Nanobody designs against PTS lactose/cellobiose transporter subunit IIA

The surface covered by the binder is a helical face of the PTS lactose/cellobiose transporter subunit IIA from Anaerococcus, where methionine, isoleucine and leucine side chains lie among polar and charged ones. All structures and outcomes here come from computation, and none is a measurement.

Target sequence: MNNLEEICMQLITFAGSAKSSYIEAMTQARYGELDRARDLISKGKDAYSKCHEIHQQMFTENFNLDESMKTILLVHAEDQMMASETICILAEEIIKSYERIINLENKGES

Starting nanobody sequence: QVQLQESGGGLVQAGGSLRLSCAASGSLAGVIQVGWYRQAPGKQREFVAISIYGVGYYAGSVKGRFTISRDNAKNTVYLQMNSLEPEDTAVYYCNVELGFRWYWGQGTQVTVSA

The predicted pose of the binder on its target:
């Protein structure tokens, strides 16, 4: 039975997994592991694509938000999705920045 | 930044109970979201229970049977599993979100025999 709670928990799970991958990608890029960082971005995008599929279910159903706990869960799920999209954008910019930094460091050698 | 270690898994007969523990290497104070996920052989990892702002949310298949809790003084997250069914057989993973990063334990096997 697909209810709002189950939809929200699936959104939180996939968005959270995506967000975590994007954060790790930036860490790997900071240590010079650019290929691994790009793989982690791709992994995060794959997880986030599940959010798009699941999120559409919310627009095809007429959910009743008659409990404050359901409202808190919904807000948290939307917050996690927004955070994941934003962090993806920033992670890609950070990776590009580290690529330029690494290139400058390599020019400084010999 | 935080290491997680699950314990308390094992072999149990259907109808039995287990309590899983997840010890964290650092403080869980201020951590808003903690959770338990599971993965059966050949299946994708699925959520089991998540605590958000101290409120527990559960997968439909375990609601009423499982309870997530935590003890901040011990930096430990718990999963009380009652009325276990063979379909609950899986590796159970503890999950904590800190700094937008998700941390996972190595997992503990739960096997429920008919």
């Amino acid at each position: 039975m697909n209810n709002l709670e189950e939809i929200c928990m699936q959104l939180i799970t996939f968005a959270g997994s995506a967000k975590s991958s994007y954060i790790e990608a930036m860490t790997q890029a900071r240590y010079g592991e650019l290929d691994r960082a790009r793989d982690l971005i791709s992994k995060g995008k794959d997880a986030y694509s599940k959010c798009h599929e699941i999120h559409q279910q919310m627009f095809t159903e007429n959910f009743n938000l008659d409990e404050s706990m359901k409202t808190i869960l919904l807000v948290h799920a939307e917050d996690q999705m927004m955070a994941s999209e934003t962090i993806c954008i920033l992670a890609e910019e950070i990776i590009k920045s580290y690529e330029r930094i690494i290139n400058l460091e390599n020019k400084g050698e010999s | 930044q935080v290491q997680l270690q699950e314990s308390g898994g094992g072999l149990v007969q259907a109808g039995g109970s287990l309590r899983l523990s997840c010890a964290a290497s650092g403080s869980l104070a201020g951590v808003i979201q903690v959770g338990w996920y599971r993965q059966a052989p050949g299946k994708q990892r699925e959520f089991v229970a998540i605590s958000i702002y101290g409120v527990g949310y559960y997968a439909g298949s375990v609601k009423g049977r499982f309870t997530i809790s935590r003890d901040n003084a011990k930096n430990t997250v718990y999963l009380q599993m009652n009325s276990l069914e063979p379909e609950d057989t899986a590796v159970y993973y503890c999950n904590v979100e800190l700094g937008f990063r998700w941390y996972w334990g190595q997992g503990t096997q739960v096997t429920v025999s008919a």

Residues are numbered sequentially along each chain, without an antibody numbering scheme. Every swap is in the binder, and each design is built on and compared with the reference, the best design so far. The first reference is the starting nanobody, which cannot be placed reliably on the target.

1. The predicted affinity conferred by p.Ile52Val and p.Tyr57Asn exceeds that of the reference. The binder now takes a defined position, with CDR2 residue Val52 against target His76, and Asn57 against target Met9 and Leu73. Both new side chains are smaller and may let the loop sit closer to the helices, though their contributions cannot be separated. Both swaps are carried forward.

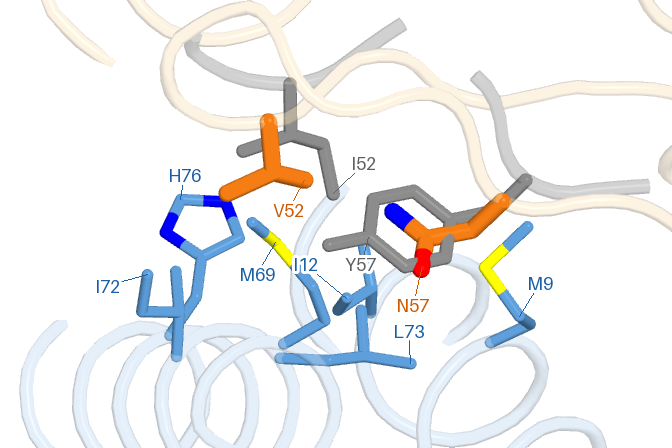
Swaps p.Tyr57Asn and p.Ile52Val near target Met9, Leu73 and His76, with old side chains gray, new ones orange and target residues blue. Each close-up shows one of several predicted models, with close polar atoms joined by dashes; a bond that most other predictions lack is treated as absent in the text.

2. For p.Gly99Thr with p.Phe100Ser, predicted affinity comes out about flat. In CDR3, Phe100 rests on target Lys19, Ile23 and Ile87, whereas serine only grazes Lys19 and Ile23. Thr99 loses the glycine's faint touch on Ile23, and binder Trp102 loses its backbone hydrogen bond to target Ser20. These losses leave the even result unexplained, but it suggests that the phenyl ring is dispensable. The reference stands.

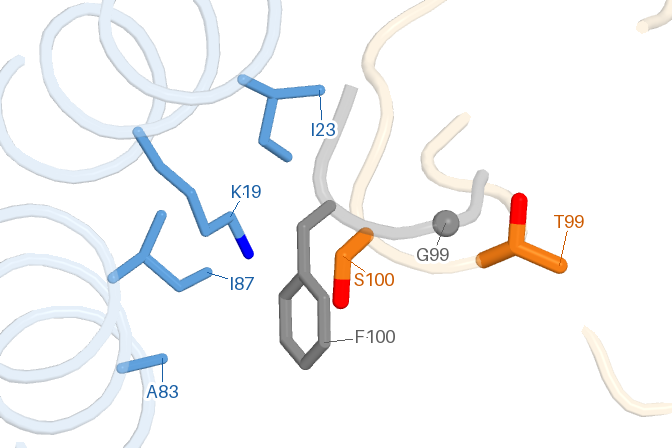
Swaps p.Phe100Ser and p.Gly99Thr beside target Lys19, Ile23 and Ile87.

3. Given p.Ile50Lys and p.Trp102Tyr, the model expects greatly diminished binding. In the reference, CDR2 residue Ile50 lies against target Met9, while CDR3 residue Trp102 covers target Thr13, Gly16 and Ser20. The variant has no reliable placement. A charge beside methionine could be costly, as could a smaller ring over the flat patch that a helical glycine offers. Neither swap is kept.

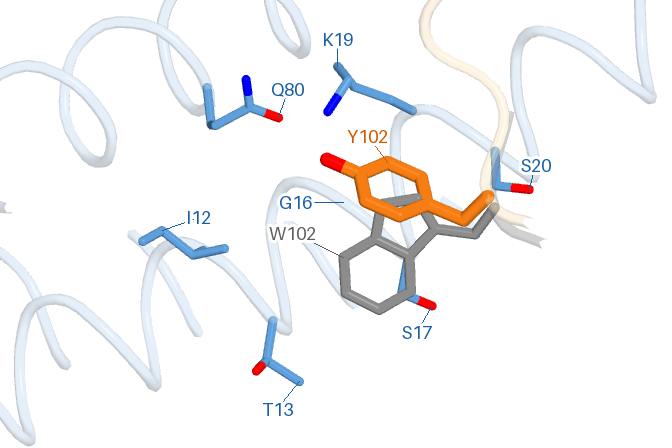
Swap p.Trp102Tyr, laid onto the earlier design's pose, near target Thr13, Gly16 and Ser20.

4. Applied to the reference, p.Ile50His and p.Phe100Leu strongly disfavor predicted binding. No dependable complex emerges. Histidine puts a polar ring where isoleucine meets target Met9, and leucine offers less surface to target Lys19, Ile23 and Ile87. This pair alone cannot show which matters more, and it is dropped.

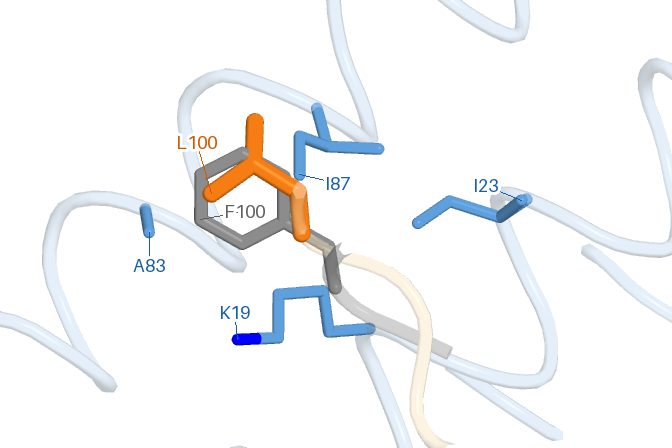
Swap p.Phe100Leu with target Lys19, Ile23, Ala83 and Ile87.

5. With p.Gln33Glu and p.Phe100Leu, predicted binding stays roughly put. Glu33 in CDR1 hydrogen bonds to target His76, as glutamine does. Leu100 trades the ring's packing for a backbone hydrogen bond to target Lys19. Elsewhere, binder Tyr37 loses its hydrogen bond to target Thr13, and binder Arg101 loses its salt bridge to Glu24 and hydrogen bond to Thr27. Leucine is tolerated here, which points toward His50 as the likelier problem in design 4. The reference is unchanged.

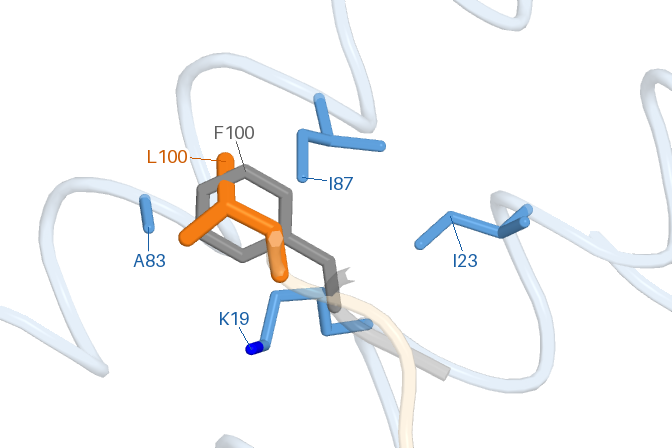
Swap p.Phe100Leu beside target Lys19, Ile23 and Ile87.

6. The p.Val52Arg and p.Phe100Arg variant's modelled engagement with the target fades sharply. Its position becomes uncertain. A long, charged side chain may not fit where Val52 meets target His76, and Arg100 would bring positive charge toward target Lys19 and the nearby isoleucines. Either could be responsible, and both are discarded.

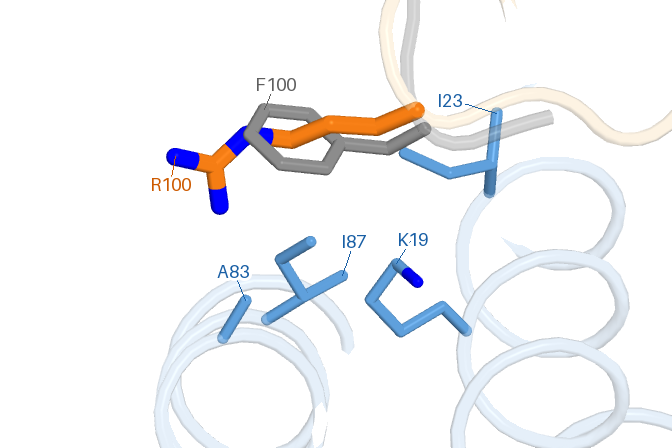
Swap p.Phe100Arg, laid onto the earlier design's pose, near target Lys19, Ile23 and Ile87.

7. The predicted affinity conferred by p.Glu97Tyr and p.Trp102Ser trails far behind that of the reference. CDR3 residue Glu97 forms a salt bridge with target Lys19 that neutral tyrosine cannot make, and serine is too small to replace tryptophan over target Thr13, Gly16 and Ser20. The model finds no convincing arrangement, plausibly because both interactions go at once. The reference stays.

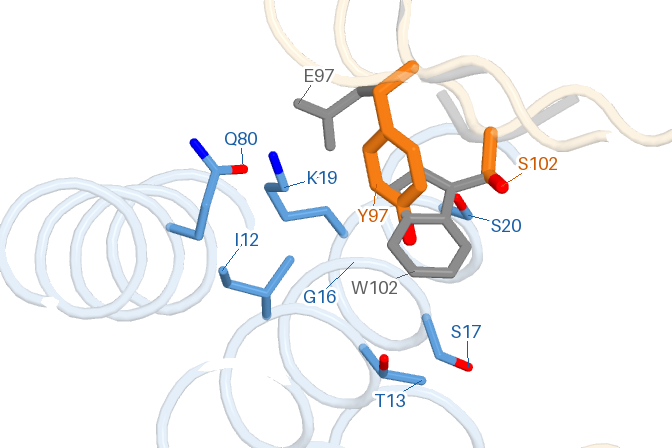
Swaps p.Trp102Ser and p.Glu97Tyr near target Thr13, Gly16, Lys19 and Ser20.

8. For p.Ile50Val with p.Asn57Asp, the affinity prediction is sharply down. These chemically modest swaps leave the binder without a settled position. Both original residues touch target Met9, and Asn57 also meets Leu73. Valine may fall short of the methionine, while aspartate brings charge to a nonpolar patch near target Glu5. Neither is retained.

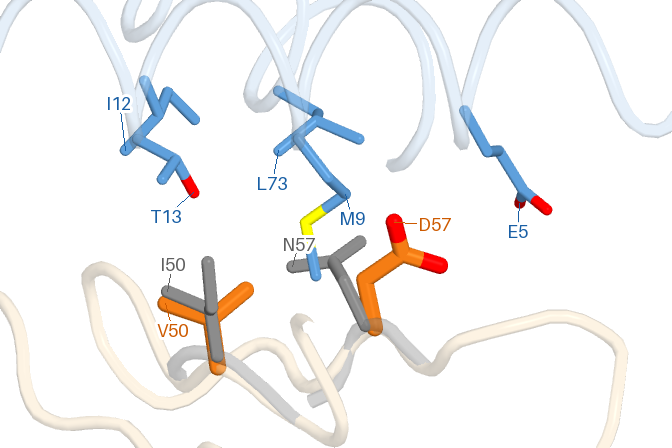
Swaps p.Asn57Asp and p.Ile50Val, laid onto the earlier design's pose, near target Glu5, Met9 and Leu73.

9. Given p.Val52Phe and p.Phe100Pro, expected binding is much diminished. The complex is no longer well defined. Phenylalanine may crowd target His76 where valine fits, and proline may distort CDR3 as well as removing the ring from target Lys19, Ile23 and Ile87. The pair is set aside.

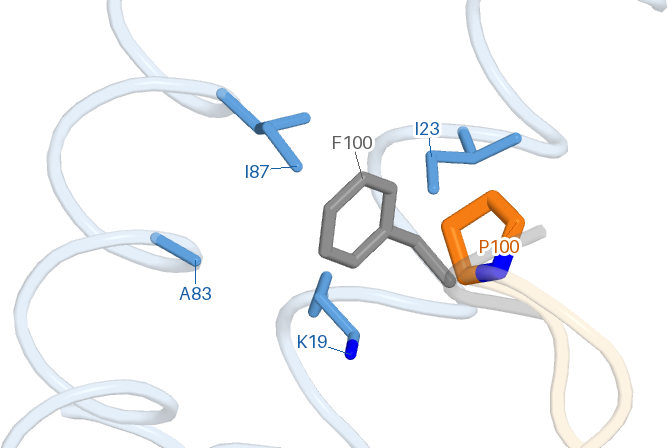
Swap p.Phe100Pro with target Lys19, Ile23 and Ile87.

10. Applied to the reference, p.Asn57Gly and p.Glu97Tyr heavily disfavor modelled binding. Again the binder cannot be placed with any certainty. Glycine leaves no side chain for target Met9 and Leu73, and tyrosine removes the charge that pairs with target Lys19. Tyr97 also appears in design 7, which makes it suspect without isolating its effect. The reference holds.

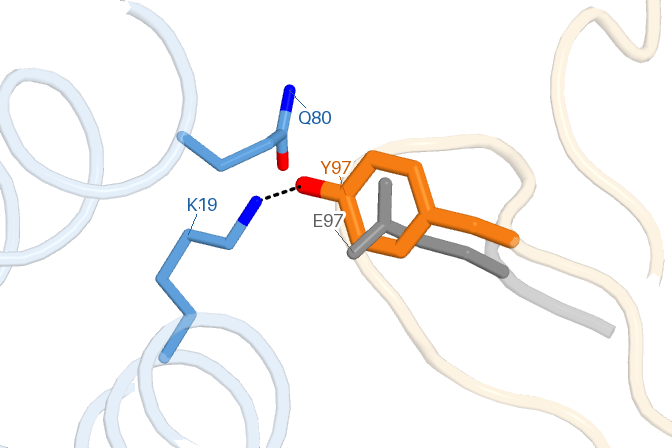
Swap p.Glu97Tyr near target Lys19 and Gln80.

11. With p.Asn57Phe alone, predicted binding goes down. Target Met9 and Leu73 might seem to invite a hydrophobic ring, yet replacing the asparagine that touches them leaves the pose unresolved. The starting design, also unplaced, has tyrosine here, so this site probably suits a compact side chain better than an aromatic one. Asn57 stays.

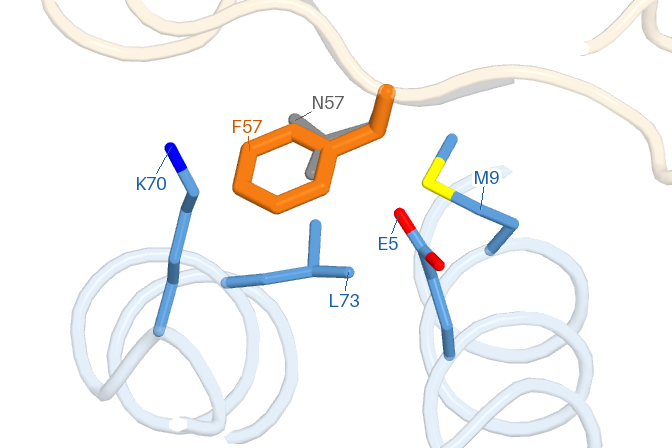
Swap p.Asn57Phe among target Glu5, Met9, Lys70 and Leu73.

12. The p.Glu97Tyr and p.Trp102Leu variant's predicted engagement with the target weakens greatly. No trustworthy pose remains. The salt bridge to target Lys19 is again impossible, and leucine, though hydrophobic, lacks the broad face that tryptophan lays over Thr13, Gly16 and Ser20. With Tyr97 present, the cost of leucine itself is unknown. Both are dropped.

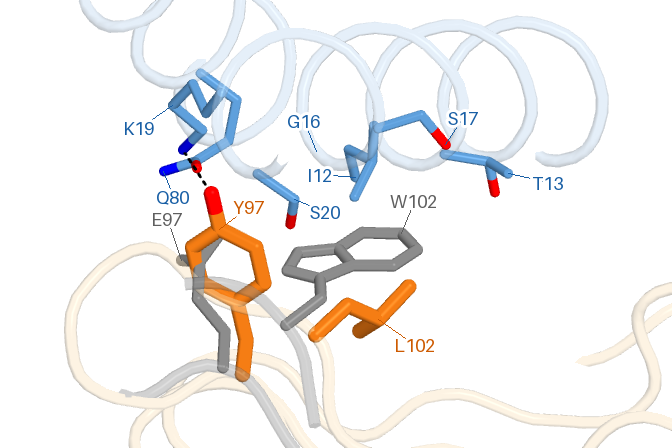
Swaps p.Trp102Leu and p.Glu97Tyr near target Gly16, Lys19, Ser20 and Gln80.

13. The predicted affinity conferred by p.Phe100His exceeds that of the reference. Histidine keeps the phenylalanine's contacts with target Lys19, Ile23 and Ile87 and adds a hydrogen bond to Lys19. A ring that can both pack and hydrogen bond appears well matched to a lysine beside isoleucines. This single swap is carried forward.

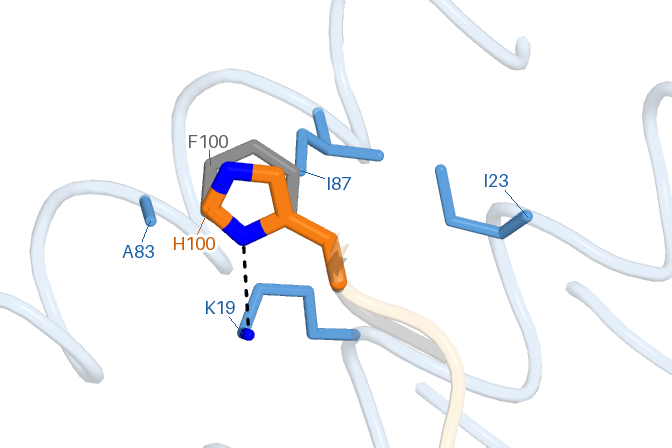
Swap p.Phe100His beside target Lys19, Ile23 and Ile87.

14. For p.Ala59Pro with p.Gly99Asn, predicted affinity is up. At the end of CDR2, Ala59 only brushes target Glu6 and Met9, whereas proline sits firmly against Glu6 and may also stiffen the backbone. Neither residue at position 99 holds a lasting target contact. Proline makes the visible change, but an indirect effect of Asn99 remains possible. Both enter the reference.

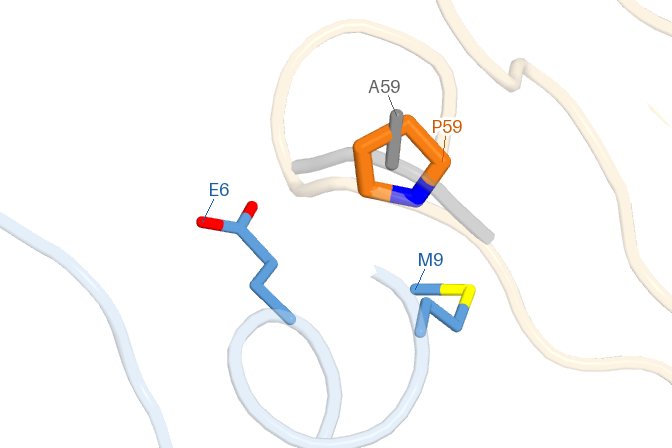
Swap p.Ala59Pro next to target Glu6 and Met9.

15. Given p.Ile32Ala and p.Asn57Tyr, the model expects diminished binding. Ala32 in CDR1 gives up a marginal contact with target His76. Tyr57 keeps target Met9 and Leu73, leaves Glu5, and reaches Met69, touching it and hydrogen bonding to its backbone. However, binder Tyr58 loses its backbone hydrogen bond to target Glu5, and binder Glu97 its hydrogen bond to Gln80. The ring may shift the binder, consistent with design 11, although Ala32 could contribute. Neither is kept.

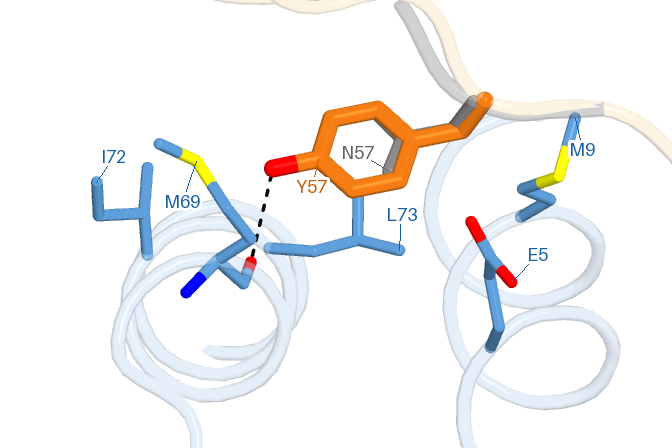
Swap p.Asn57Tyr among target Glu5, Met9, Met69 and Leu73.

16. Applied to the reference, p.Ile50Phe and p.Tyr58Lys strongly disfavor predicted binding. The binder loses its defined placement. Phenylalanine may be too bulky where Ile50 meets target Met9. Tyr58 in CDR2 bonds to target Glu5 through its backbone, which lysine could also do, so any harm there may come through loop shape. The reference is retained.

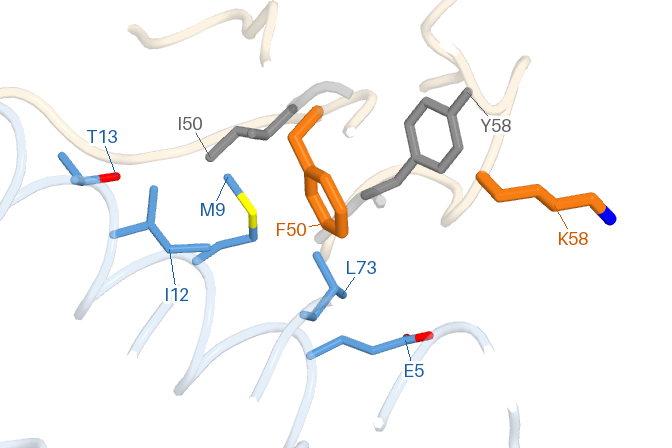
Swaps p.Ile50Phe and p.Tyr58Lys near target Glu5, Met9 and Leu73.

17. With p.Val55His, predicted binding goes down steeply. Val55 in CDR2 has no persistent target contact, while histidine reaches target Met69. At the same time, binder Glu97 loses its hydrogen bond to target Gln80. The new contact may come at the price of fit elsewhere, but these changes hardly explain so large a fall. The swap is not adopted.

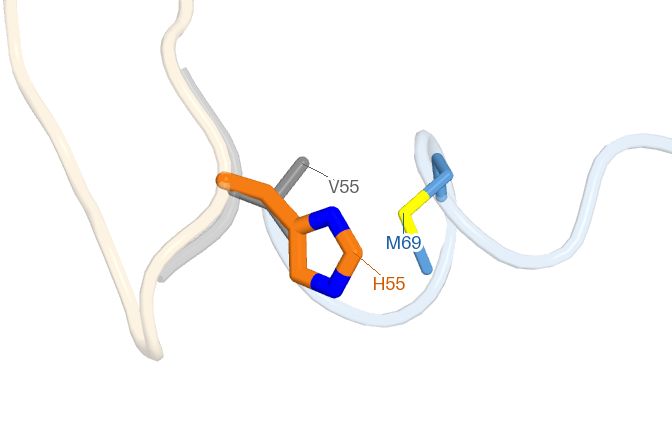
Swap p.Val55His beside target Met69.

18. The p.Tyr53Arg and p.Val55His variant's modelled engagement with the target intensifies. His55 again lies against target Met69, and binder Pro59 gains contact with target Met9. In CDR2, Tyr53 skims target Ile72, while Arg53 makes no sustained contact. Arg53 is the only difference from design 17, so it reverses the outcome when His55 is present, perhaps by letting the loop settle differently. Its effect alone is untested. Both swaps are kept.

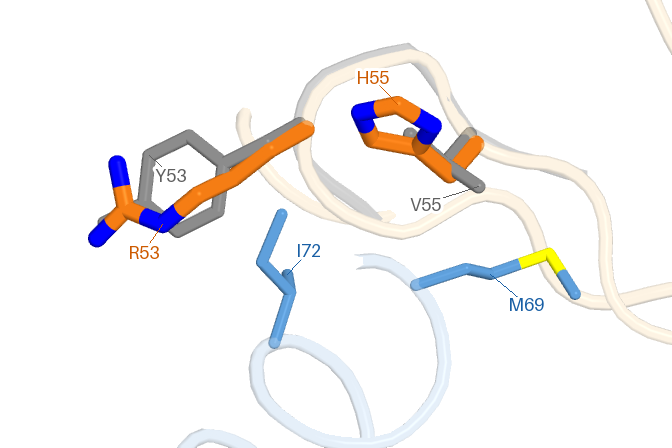
Swaps p.Val55His and p.Tyr53Arg near target Met69 and Ile72.

Design 18 is the best overall, with a confidently modelled interface and predicted binding far better than at the start. It carries p.Ile52Val, p.Tyr53Arg, p.Val55His, p.Tyr57Asn, p.Ala59Pro, p.Gly99Asn and p.Phe100His.

Final nanobody sequence: QVQLQESGGGLVQAGGSLRLSCAASGSLAGVIQVGWYRQAPGKQREFVAISVRGHGNYPGSVKGRFTISRDNAKNTVYLQMNSLEPEDTAVYYCNVELNHRWYWGQGTQVTVSA

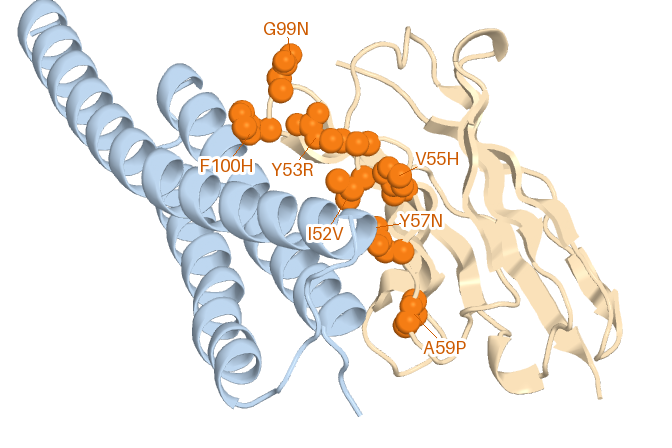
The final complex, with the target pale blue, the binder pale orange and side chains that differ from the start as orange spheres.

Around target Met9, Leu73 and His76, the predictions favor a close fit from CDR2: isoleucine at binder position 50, compact valine at 52, small neutral asparagine at 57 and proline at 59. His55 on target Met69 is favored only together with Arg53. Gln33 hydrogen bonds to target His76, and the framework helps, with Tyr37 bonding to target Thr13, Phe47 resting on Met9 and Gln10, the Gly60 backbone bonding to Glu6, and Lys63 pairing with Glu5.

In CDR3, the predictions favor acidic Glu97 for target Lys19 and Gln80, and a hydrogen-bonding histidine ring at 100 for Lys19, Ile23 and Ile87. Basic Arg101 serves target Glu24 and Thr27, and broad Trp102 covers Thr13, Gly16, Ser17 and Ser20. The predictions argue against aromatic rings at 57, bulky or charged replacements at 50 and 52, tyrosine at 97 and smaller side chains at 102, although most of these warnings rest on paired swaps.